# Mutating a nanobody against a Bacteroidota peptidylprolyl isomerase

Target isomerase (possibly a single domain): MTVEEKTVVSIRYKMENSKGEVLEDIFEGLPISYLHGKGSILPSLEQELTGLNEGDEKKIFLSKENGFQDLDDDFHILVVIDKVRYASDEELKNGINPPLPDDYCGPDGCC

Starting nanobody: QVQLQESGGGLVQAGGSLRLSCAASGNTSSIFSIGWYRQAPGKEREFVAAIYILGFTDYADSVKGRFTISRDNAKNTVYLQMNSLKPEDTAVYYCASNRGTYWGQGTQVTVSS

A model of the two together, with the target as the first chain:
Amino acid sequence: MTVEEKTVVSIRYKMENSKGEVLEDIFEGLPISYLHGKGSILPSLEQELTGLNEGDEKKIFLSKENGFQDLDDDFHILVVIDKVRYASDEELKNGINPPLPDDYCGPDGCC
Amino acid sequence: QVQLQESGGGLVQAGGSLRLSCAASGNTSSIFSIGWYRQAPGKEREFVAAIYILGFTDYADSVKGRFTISRDNAKNTVYLQMNSLKPEDTAVYYCASNRGTYWGQGTQVTVSS
């Protein structure tokens, strides 16, 4: 399965700055999921992940110009694509953490 | 050194909503993750939600679909929108950066039935 728009992608990654300091590391943990093509993650990272397949591993370089504009630093990200699936219609509309069903109505004015 | 300040807590009826804010200042690092944790009386502190540096989010199972974490980088502020609140959400809510390296003082959330 290929990472593309309307896919839910599960990844693990390790992020380092230009000095080799680890800023964020979920490489050894449980995968984290996002909806691809919605701008929910850093846009330059989303572009680099497009076209990868399930099981792919990639080392990504984000320059100070494409990464975080207000920072004067570059970043290296090692990513593993653990799983790719198509999003449901509900996920496309409301994201991968959709609102609770109608049985979670507020008091007095709802349900 | 980073200082964190929570705000937005209070008393709300079950089914209601609150929005918590976590403002960061004193920046010794310009990039950090922010998480929300909560502690009810007599219980251990538990994870609620986090937003990671690259924009990924994670939620405890007990709050999925009801709570939404977001970040405004221009204001160095992270928000926790809490909807469909239940009495069991009653706790002191803390924001923390860098997986608990820096903690705020906490804000009380009380959900009455």
């Amino acid at each position: 399965m290929t990472v593309e728009e309307k896919t839910v992608v599960s990844i693990r990654y390790k992020m380092e700055n230009s000095k080799g300091e680890v800023l964020e590391d979920i490489f050894e943990g449980l995968p984290i999921s996002y909806l691809h093509g919605k701008g929910s993650i850093l846009p330059s990272l989303e572009q680099e992940l497009t076209g990868l397949n399930e099981g792919d591993e990639k080392k990504i370089f984000l320059s100070k110009e494409n990464g975080f504009q207000d920072l004067d630093d570059d970043f290296h990200i090692l990513v593993v694509i653990d799983k790719v699936r198509y999003a449901s219609d509900e996920e496309l509309k409301n994201g991968i953490n959709p609102p609770l069903p109608d049985d979670y109505c507020g008091p007095d004015g709802c349900c | 050194q980073v200082q964190l300040q929570e705000s937005g807590g209070g008393l709300v009826q079950a089914g209601g909503s609150l929005r918590l804010s976590c403002a960061a200042s004193g920046n010794t690092s310009s990039i950090f993750s922010i998480g929300w944790y909560r502690q009810a009386p007599g219980k251990e502190r538990e994870f609620v939600a986090a937003i990671y540096i690259l924009g990924f989010t994670d939620y405890a199972d007990s709050v999925k679909g009801r709570f939404t974490i977001s970040r405004d980088n221009a204001k160095n502020t992270v928000y926790l929108q809490m909807n469909s609140l239940k009495p069991e959400d009653t706790a002191v809510y803390y924001c923390a950066s860098n997986r608990g390296t820096y903690w705020g003082q906490g804000t009380q959330v009380t959900v009455s039935s």

The site was largely hydrophobic. The target's strands supplied Ile11, Tyr13, Met15, Leu23, Ile32, Tyr34, Phe75 and Ile77, a helix added Leu45, and loops added Ile41, Leu42, Phe68 and Leu71. Acidic residues included Glu24 and Asp70. The starting nanobody engaged this surface mainly through CDR2.

Numbering is sequential along each chain and follows no antibody scheme. All structures and binding changes here were predicted by computer, not measured.

## 1. Positions 54 and 55

Mutating leucine 54 to valine and glycine 55 to tyrosine, both in CDR2, gave a large predicted loss. In the parent, Leu54 sat against the target's Tyr13, Met15, Leu45, Phe68 and Ile77, while Gly55 grazed its Ser40 and Ile41. The variant could not be placed reliably. A shortened side chain at 54 and crowding at 55 were both plausible causes.

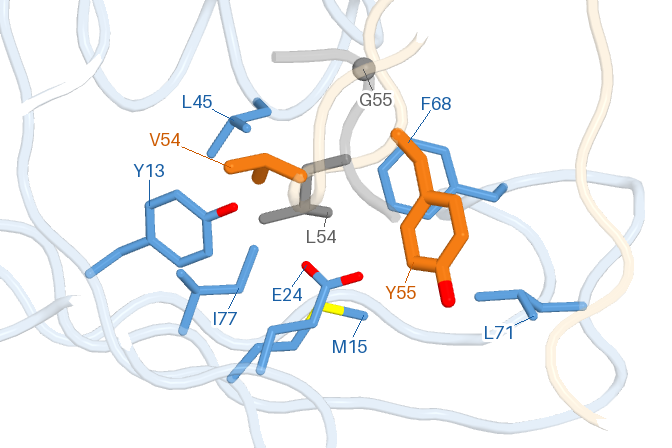
Leucine 54 to valine and glycine 55 to tyrosine, with old side chains gray, new ones orange, and target residues including Tyr13, Met15 and Phe68 blue. Here and below, any dashes link polar atoms that lie close in one sampled model; the text goes by what most predictions agree on, which may be fewer bonds.

## 2. Position 53

Changing isoleucine 53 to arginine in CDR2 was predicted to improve binding. Isoleucine had rested on the target's Met15, Leu23, Glu24 and Phe68. Arginine kept Phe68, reached Leu71 and formed a salt bridge with target Asp70. Meanwhile, the nanobody's Phe32 gained contact with target Met15, Leu23 and Phe75. Arginine may therefore have both paired a charge and freed hydrophobic surface for that ring. This variant became the parent.

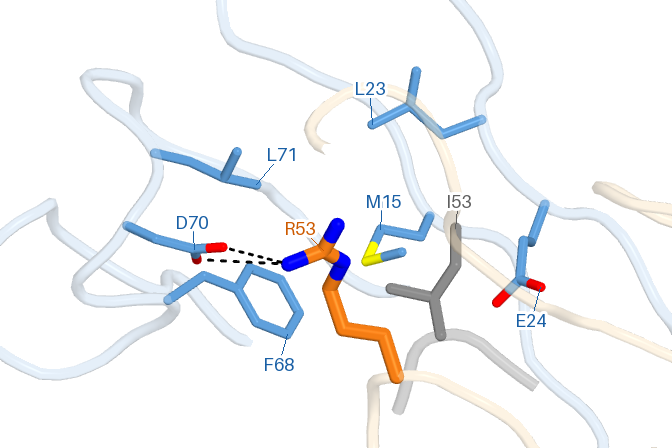
Isoleucine 53 to arginine, with target Met15, Phe68, Asp70 and Leu71.

## 3. Positions 33 and 57

Serine 33 to aspartate in CDR1, combined with threonine 57 to isoleucine in CDR2, came out ahead in the prediction. Neither new side chain made much contact, and serine's hydrogen bond to target Glu24 disappeared. The benefit may have been indirect: the nanobody's Tyr52 and Arg99 reached target Ile26 and Val22, respectively, and its Arg53 gained a backbone hydrogen bond to Glu24. Neither mutation could be credited alone, and both were carried into the new parent alongside Arg53.

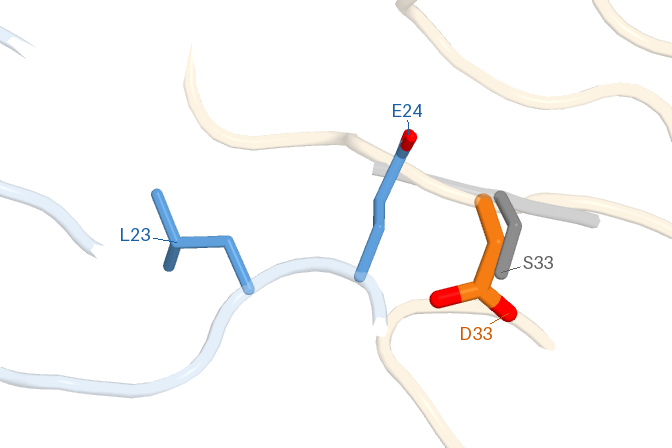
Serine 33 to aspartate, with target Leu23 and Glu24.

## 4. Positions 52 and 58

A CDR2 variant with tyrosine 52 to lysine and aspartate 58 to serine ranked worse than the parent. Lys52 formed a salt bridge with target Glu24 but gave up Ile26, and position 58 moved from target Ile32 to Tyr104. The nanobody shifted, and its Phe32 lost target Met15, Phe68 and Leu71. The new charge pair apparently did not make up for that hydrophobic packing.

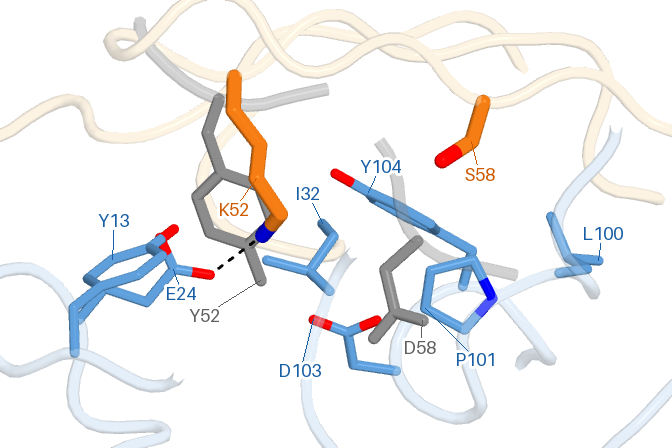
Tyrosine 52 to lysine and aspartate 58 to serine, with target Glu24, Ile32 and Tyr104.

## 5. Position 54

Leucine 54 to lysine was predicted to impair binding severely. Leucine had occupied a pocket lined by the target's Tyr13, Met15, Leu42, Leu45, Phe68 and Ile77. No trustworthy complex emerged for lysine, probably because burying a charged amine among those side chains means shedding water with no opposite charge in return.

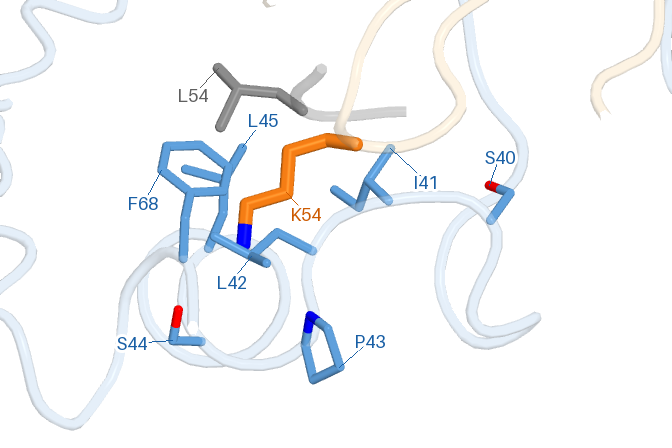
Leucine 54 to lysine, overlaid on the parent's pose, with target Leu42, Leu45 and Phe68.

## 6. Positions 53 and 56

With arginine 53 to serine and phenylalanine 56 to methionine in CDR2, the modelled interaction got much weaker. Ser53 hydrogen-bonded to target Glu24, but the salt bridge to Asp70 was gone. Met56 kept the target's Ile11, Tyr13, Ile32 and Tyr34 while losing Ile41 and Leu45, suggesting that a flexible chain filled this space less well than a ring. Either mutation, or both, could have caused the drop.

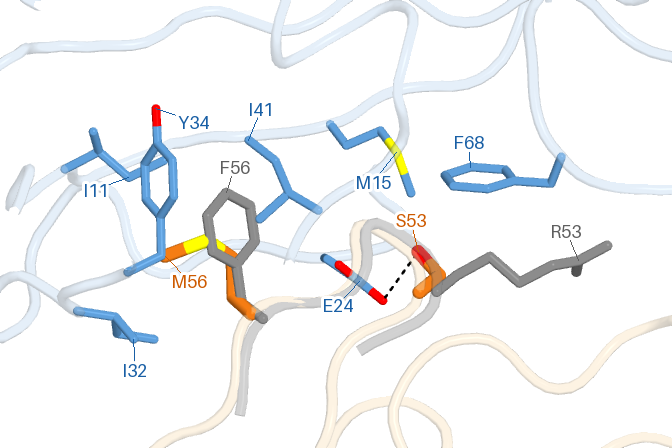
Arginine 53 to serine and phenylalanine 56 to methionine, with target Glu24, Tyr34, Ile41 and Phe68.

## 7. Position 33

Aspartate 33 to asparagine came out behind in the prediction. Aspartate had only brushed target Leu23 and Glu24, whereas the neutral amide hydrogen-bonded to Glu24. That looked favorable locally, but the nanobody's Phe32 lost target Phe75, its Tyr52 lost Ile26, and its Arg53 lost the backbone bond to Glu24. Aspartate's value may have lain in how the surrounding residues settled.

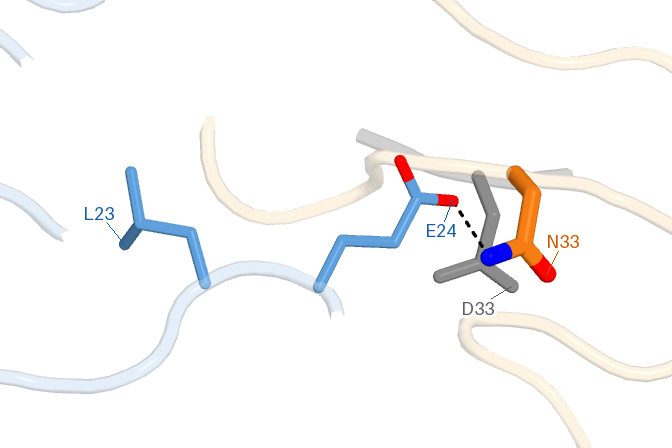
Aspartate 33 to asparagine, with target Leu23 and Glu24.

## 8. Position 52

Mutating tyrosine 52 to asparagine produced a large predicted loss. The ring had lain against target Glu24 and Ile26, and the smaller amide traded that packing for a hydrogen bond to target Tyr13. The nanobody's Leu54 also stopped packing against Leu42, and its Asp33 came close to the target's similarly charged Glu24. Tyrosine seemed to help position its neighbors as well as cover surface.

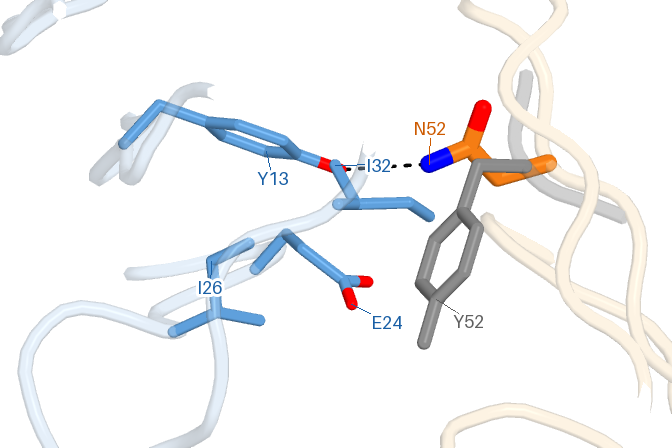
Tyrosine 52 to asparagine, with target Tyr13, Glu24 and Ile26.

## 9. Position 32

Phenylalanine 32 to lysine, in CDR1, ranked far worse. The parent's ring had covered the target's Met15, Leu23, Glu24, Phe68, Leu71 and Phe75, and the variant had no dependable binding orientation. Although Glu24 offered a possible partner for lysine, the rest of this patch was nonpolar and probably a poor home for a charge.

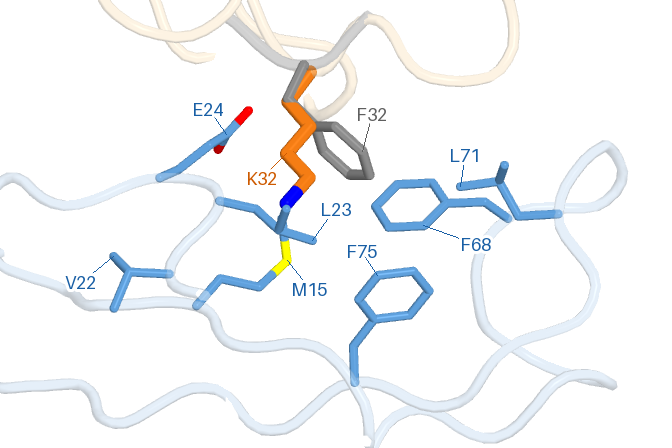
Phenylalanine 32 to lysine, overlaid on the parent's pose, with target Met15, Leu23 and Phe75.

## 10. Positions 32 and 57

Pairing phenylalanine 32 to lysine with isoleucine 57 to threonine also came out far behind in the prediction. Again the complex was too uncertain to interpret. Ile57 had only skimmed target Ile32, and restoring the original threonine brought no rescue. Since lysine alone had caused a large loss, this said little about position 57.

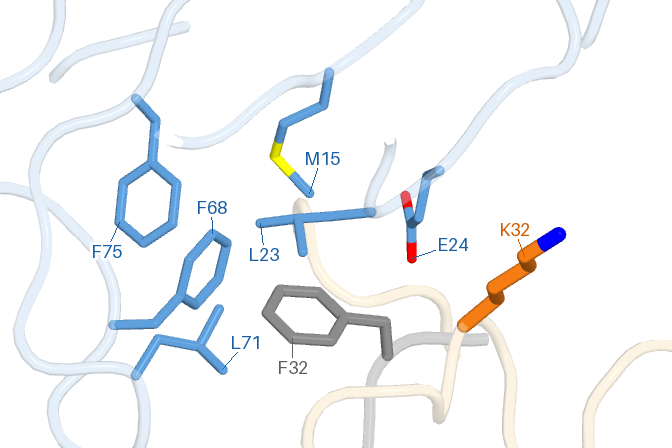
Phenylalanine 32 to lysine, with target Phe68, Leu71 and Phe75.

## 11. Positions 32 and 52

Phenylalanine 32 to histidine with tyrosine 52 to threonine was predicted to impair binding greatly. Histidine offered a smaller, more polar ring to the patch around target Met15 and Leu23, while threonine lacked the broad face that tyrosine had presented to target Glu24 and Ile26. Lost packing was a reasonable guess, but no reliable structure supported it, and the two effects could not be separated.

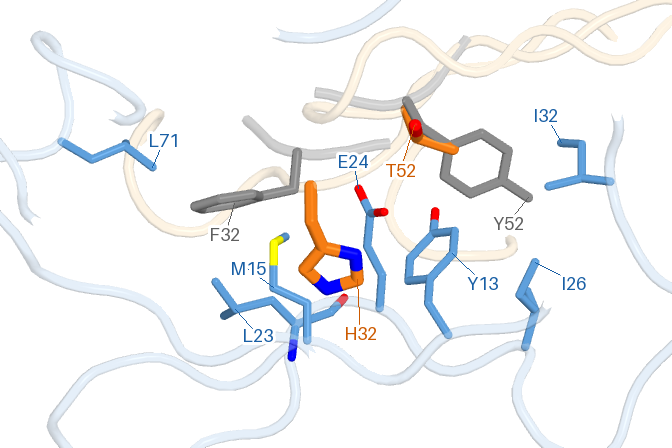
Phenylalanine 32 to histidine and tyrosine 52 to threonine, with target Met15, Leu23, Glu24 and Ile26.

## 12. Positions 54 and 57

The modelled interaction became much weaker with leucine 54 to valine and isoleucine 57 to valine. Val54 preserved the backbone hydrogen bond with target Leu42 but no longer packed against Leu42 or Ile77, and the nanobody's Phe32 lost target Phe68. Position 57 stayed peripheral. That pointed to valine being too short for the pocket at 54, although this mutation was not tested alone.

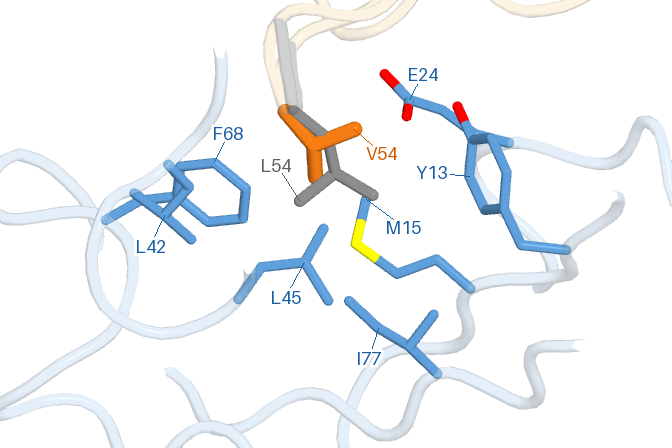
Leucine 54 to valine, with target Tyr13, Leu42, Leu45 and Ile77.

## 13. Position 55

Glycine 55 to leucine brought a large predicted loss. Glycine had made only glancing contact with target Ser40 and Ile41, yet replacing it left no credible docked arrangement. Between the nanobody's Leu54 and Phe56, there may have been no room for a bulky side chain, or the loop may have needed glycine's backbone freedom. Either would also fit the tyrosine in variant 1.

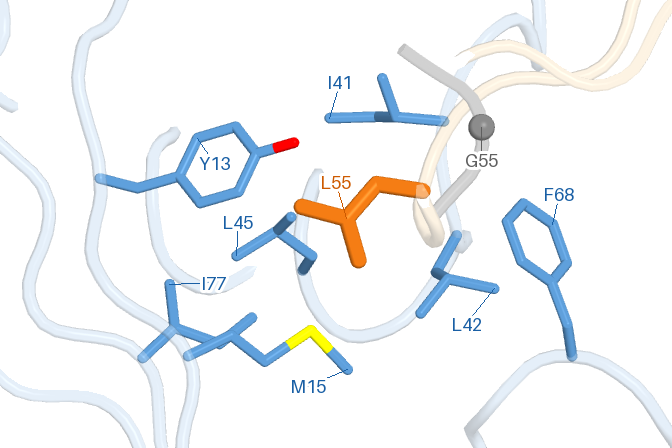
Glycine 55 to leucine, with target Ile41, Leu42 and Leu45.

## 14. Position 32

Changing phenylalanine 32 to valine ranked much worse than the parent. The prediction did not settle on a reliable complex. Valine is nonpolar but presumably could not span the target surface from Met15 and Leu23 to Leu71 and Phe75. Together with the lysine and histidine variants, this suggested that size mattered as well as hydrophobicity.

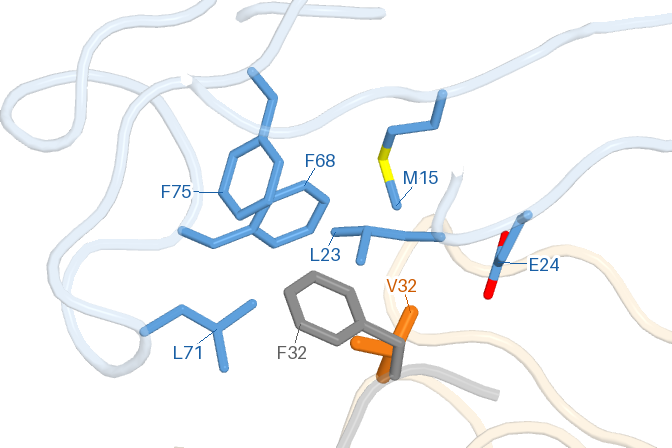
Phenylalanine 32 to valine, with target Met15, Leu23, Leu71 and Phe75.

## 15. Positions 56 and 57

Phenylalanine 56 to proline plus isoleucine 57 to threonine fell far behind in the prediction. The variant's placement was too doubtful to read contacts from. Proline removed the ring that had nestled among target Ile11, Tyr13, Tyr34 and their neighbors, and it could also have distorted CDR2. It was the likelier cause, though threonine may have contributed.

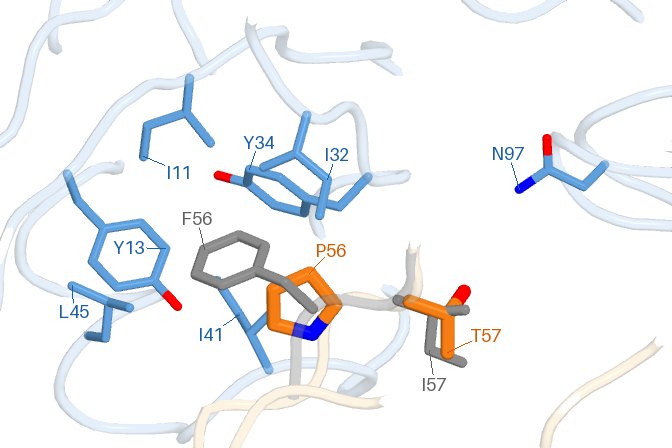
Phenylalanine 56 to proline and isoleucine 57 to threonine, overlaid on the parent's pose, with target Tyr13, Ile32 and Tyr34.

## 16. Position 52

Tyrosine 52 to leucine made the modelled interaction far weaker. Leucine lost target Ile26 and hardly reached Tyr13 or Glu24. The nanobody moved, taking its Phe32 off target Met15, Leu23 and Glu24. As in the other variants at 52, the missing aromatic ring was a plausible explanation, and hydrophobicity alone did not appear to replace it.

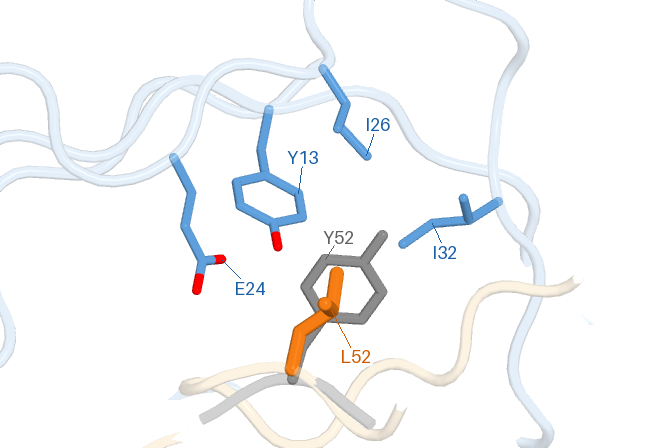
Tyrosine 52 to leucine, with target Tyr13, Glu24 and Ile26.

## The best design and what this target wants

Variant 3 was the best overall, carrying serine 33 to aspartate, isoleucine 53 to arginine and threonine 57 to isoleucine. It ranked far better than the starting nanobody, with moderate confidence in its predicted interface.

Final nanobody: QVQLQESGGGLVQAGGSLRLSCAASGNTSSIFDIGWYRQAPGKEREFVAAIYRLGFIDYADSVKGRFTISRDNAKNTVYLQMNSLKPEDTAVYYCASNRGTYWGQGTQVTVSS

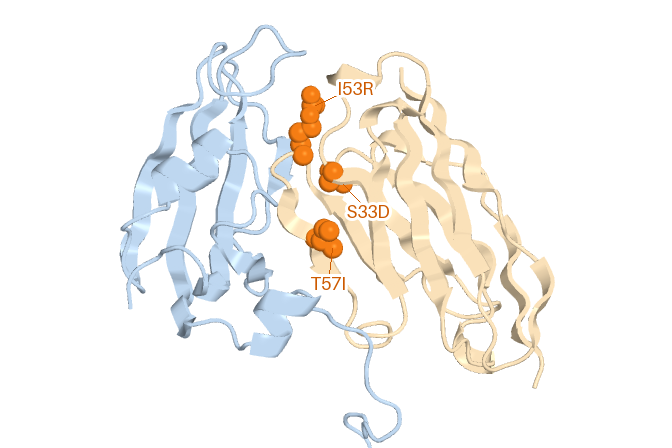
The final complex, with the target pale blue, the nanobody pale orange and the mutated side chains as orange spheres.

The predictions favored a large hydrophobic residue on each main part of the site: the nanobody's Phe32 over target Met15, Leu23 and Phe75, its Leu54 in the pocket reaching Leu42 and Ile77, and probably its Phe56 against Tyr13, Tyr34 and Ile41. Around these, they favored aromatic Tyr52 on target Glu24 and Ile26, glycine at 55, and a long, positive Arg53 reaching target Asp70. The nanobody's Asp33 and Ile57 helped as a pair, apparently indirectly.

They disfavored charged or smaller side chains at 32 and 54, bulk at 55, and variants lacking the ring at 52 or 56. New polar contacts with target Glu24 brought no predicted gain when hydrophobic packing was lost along the way.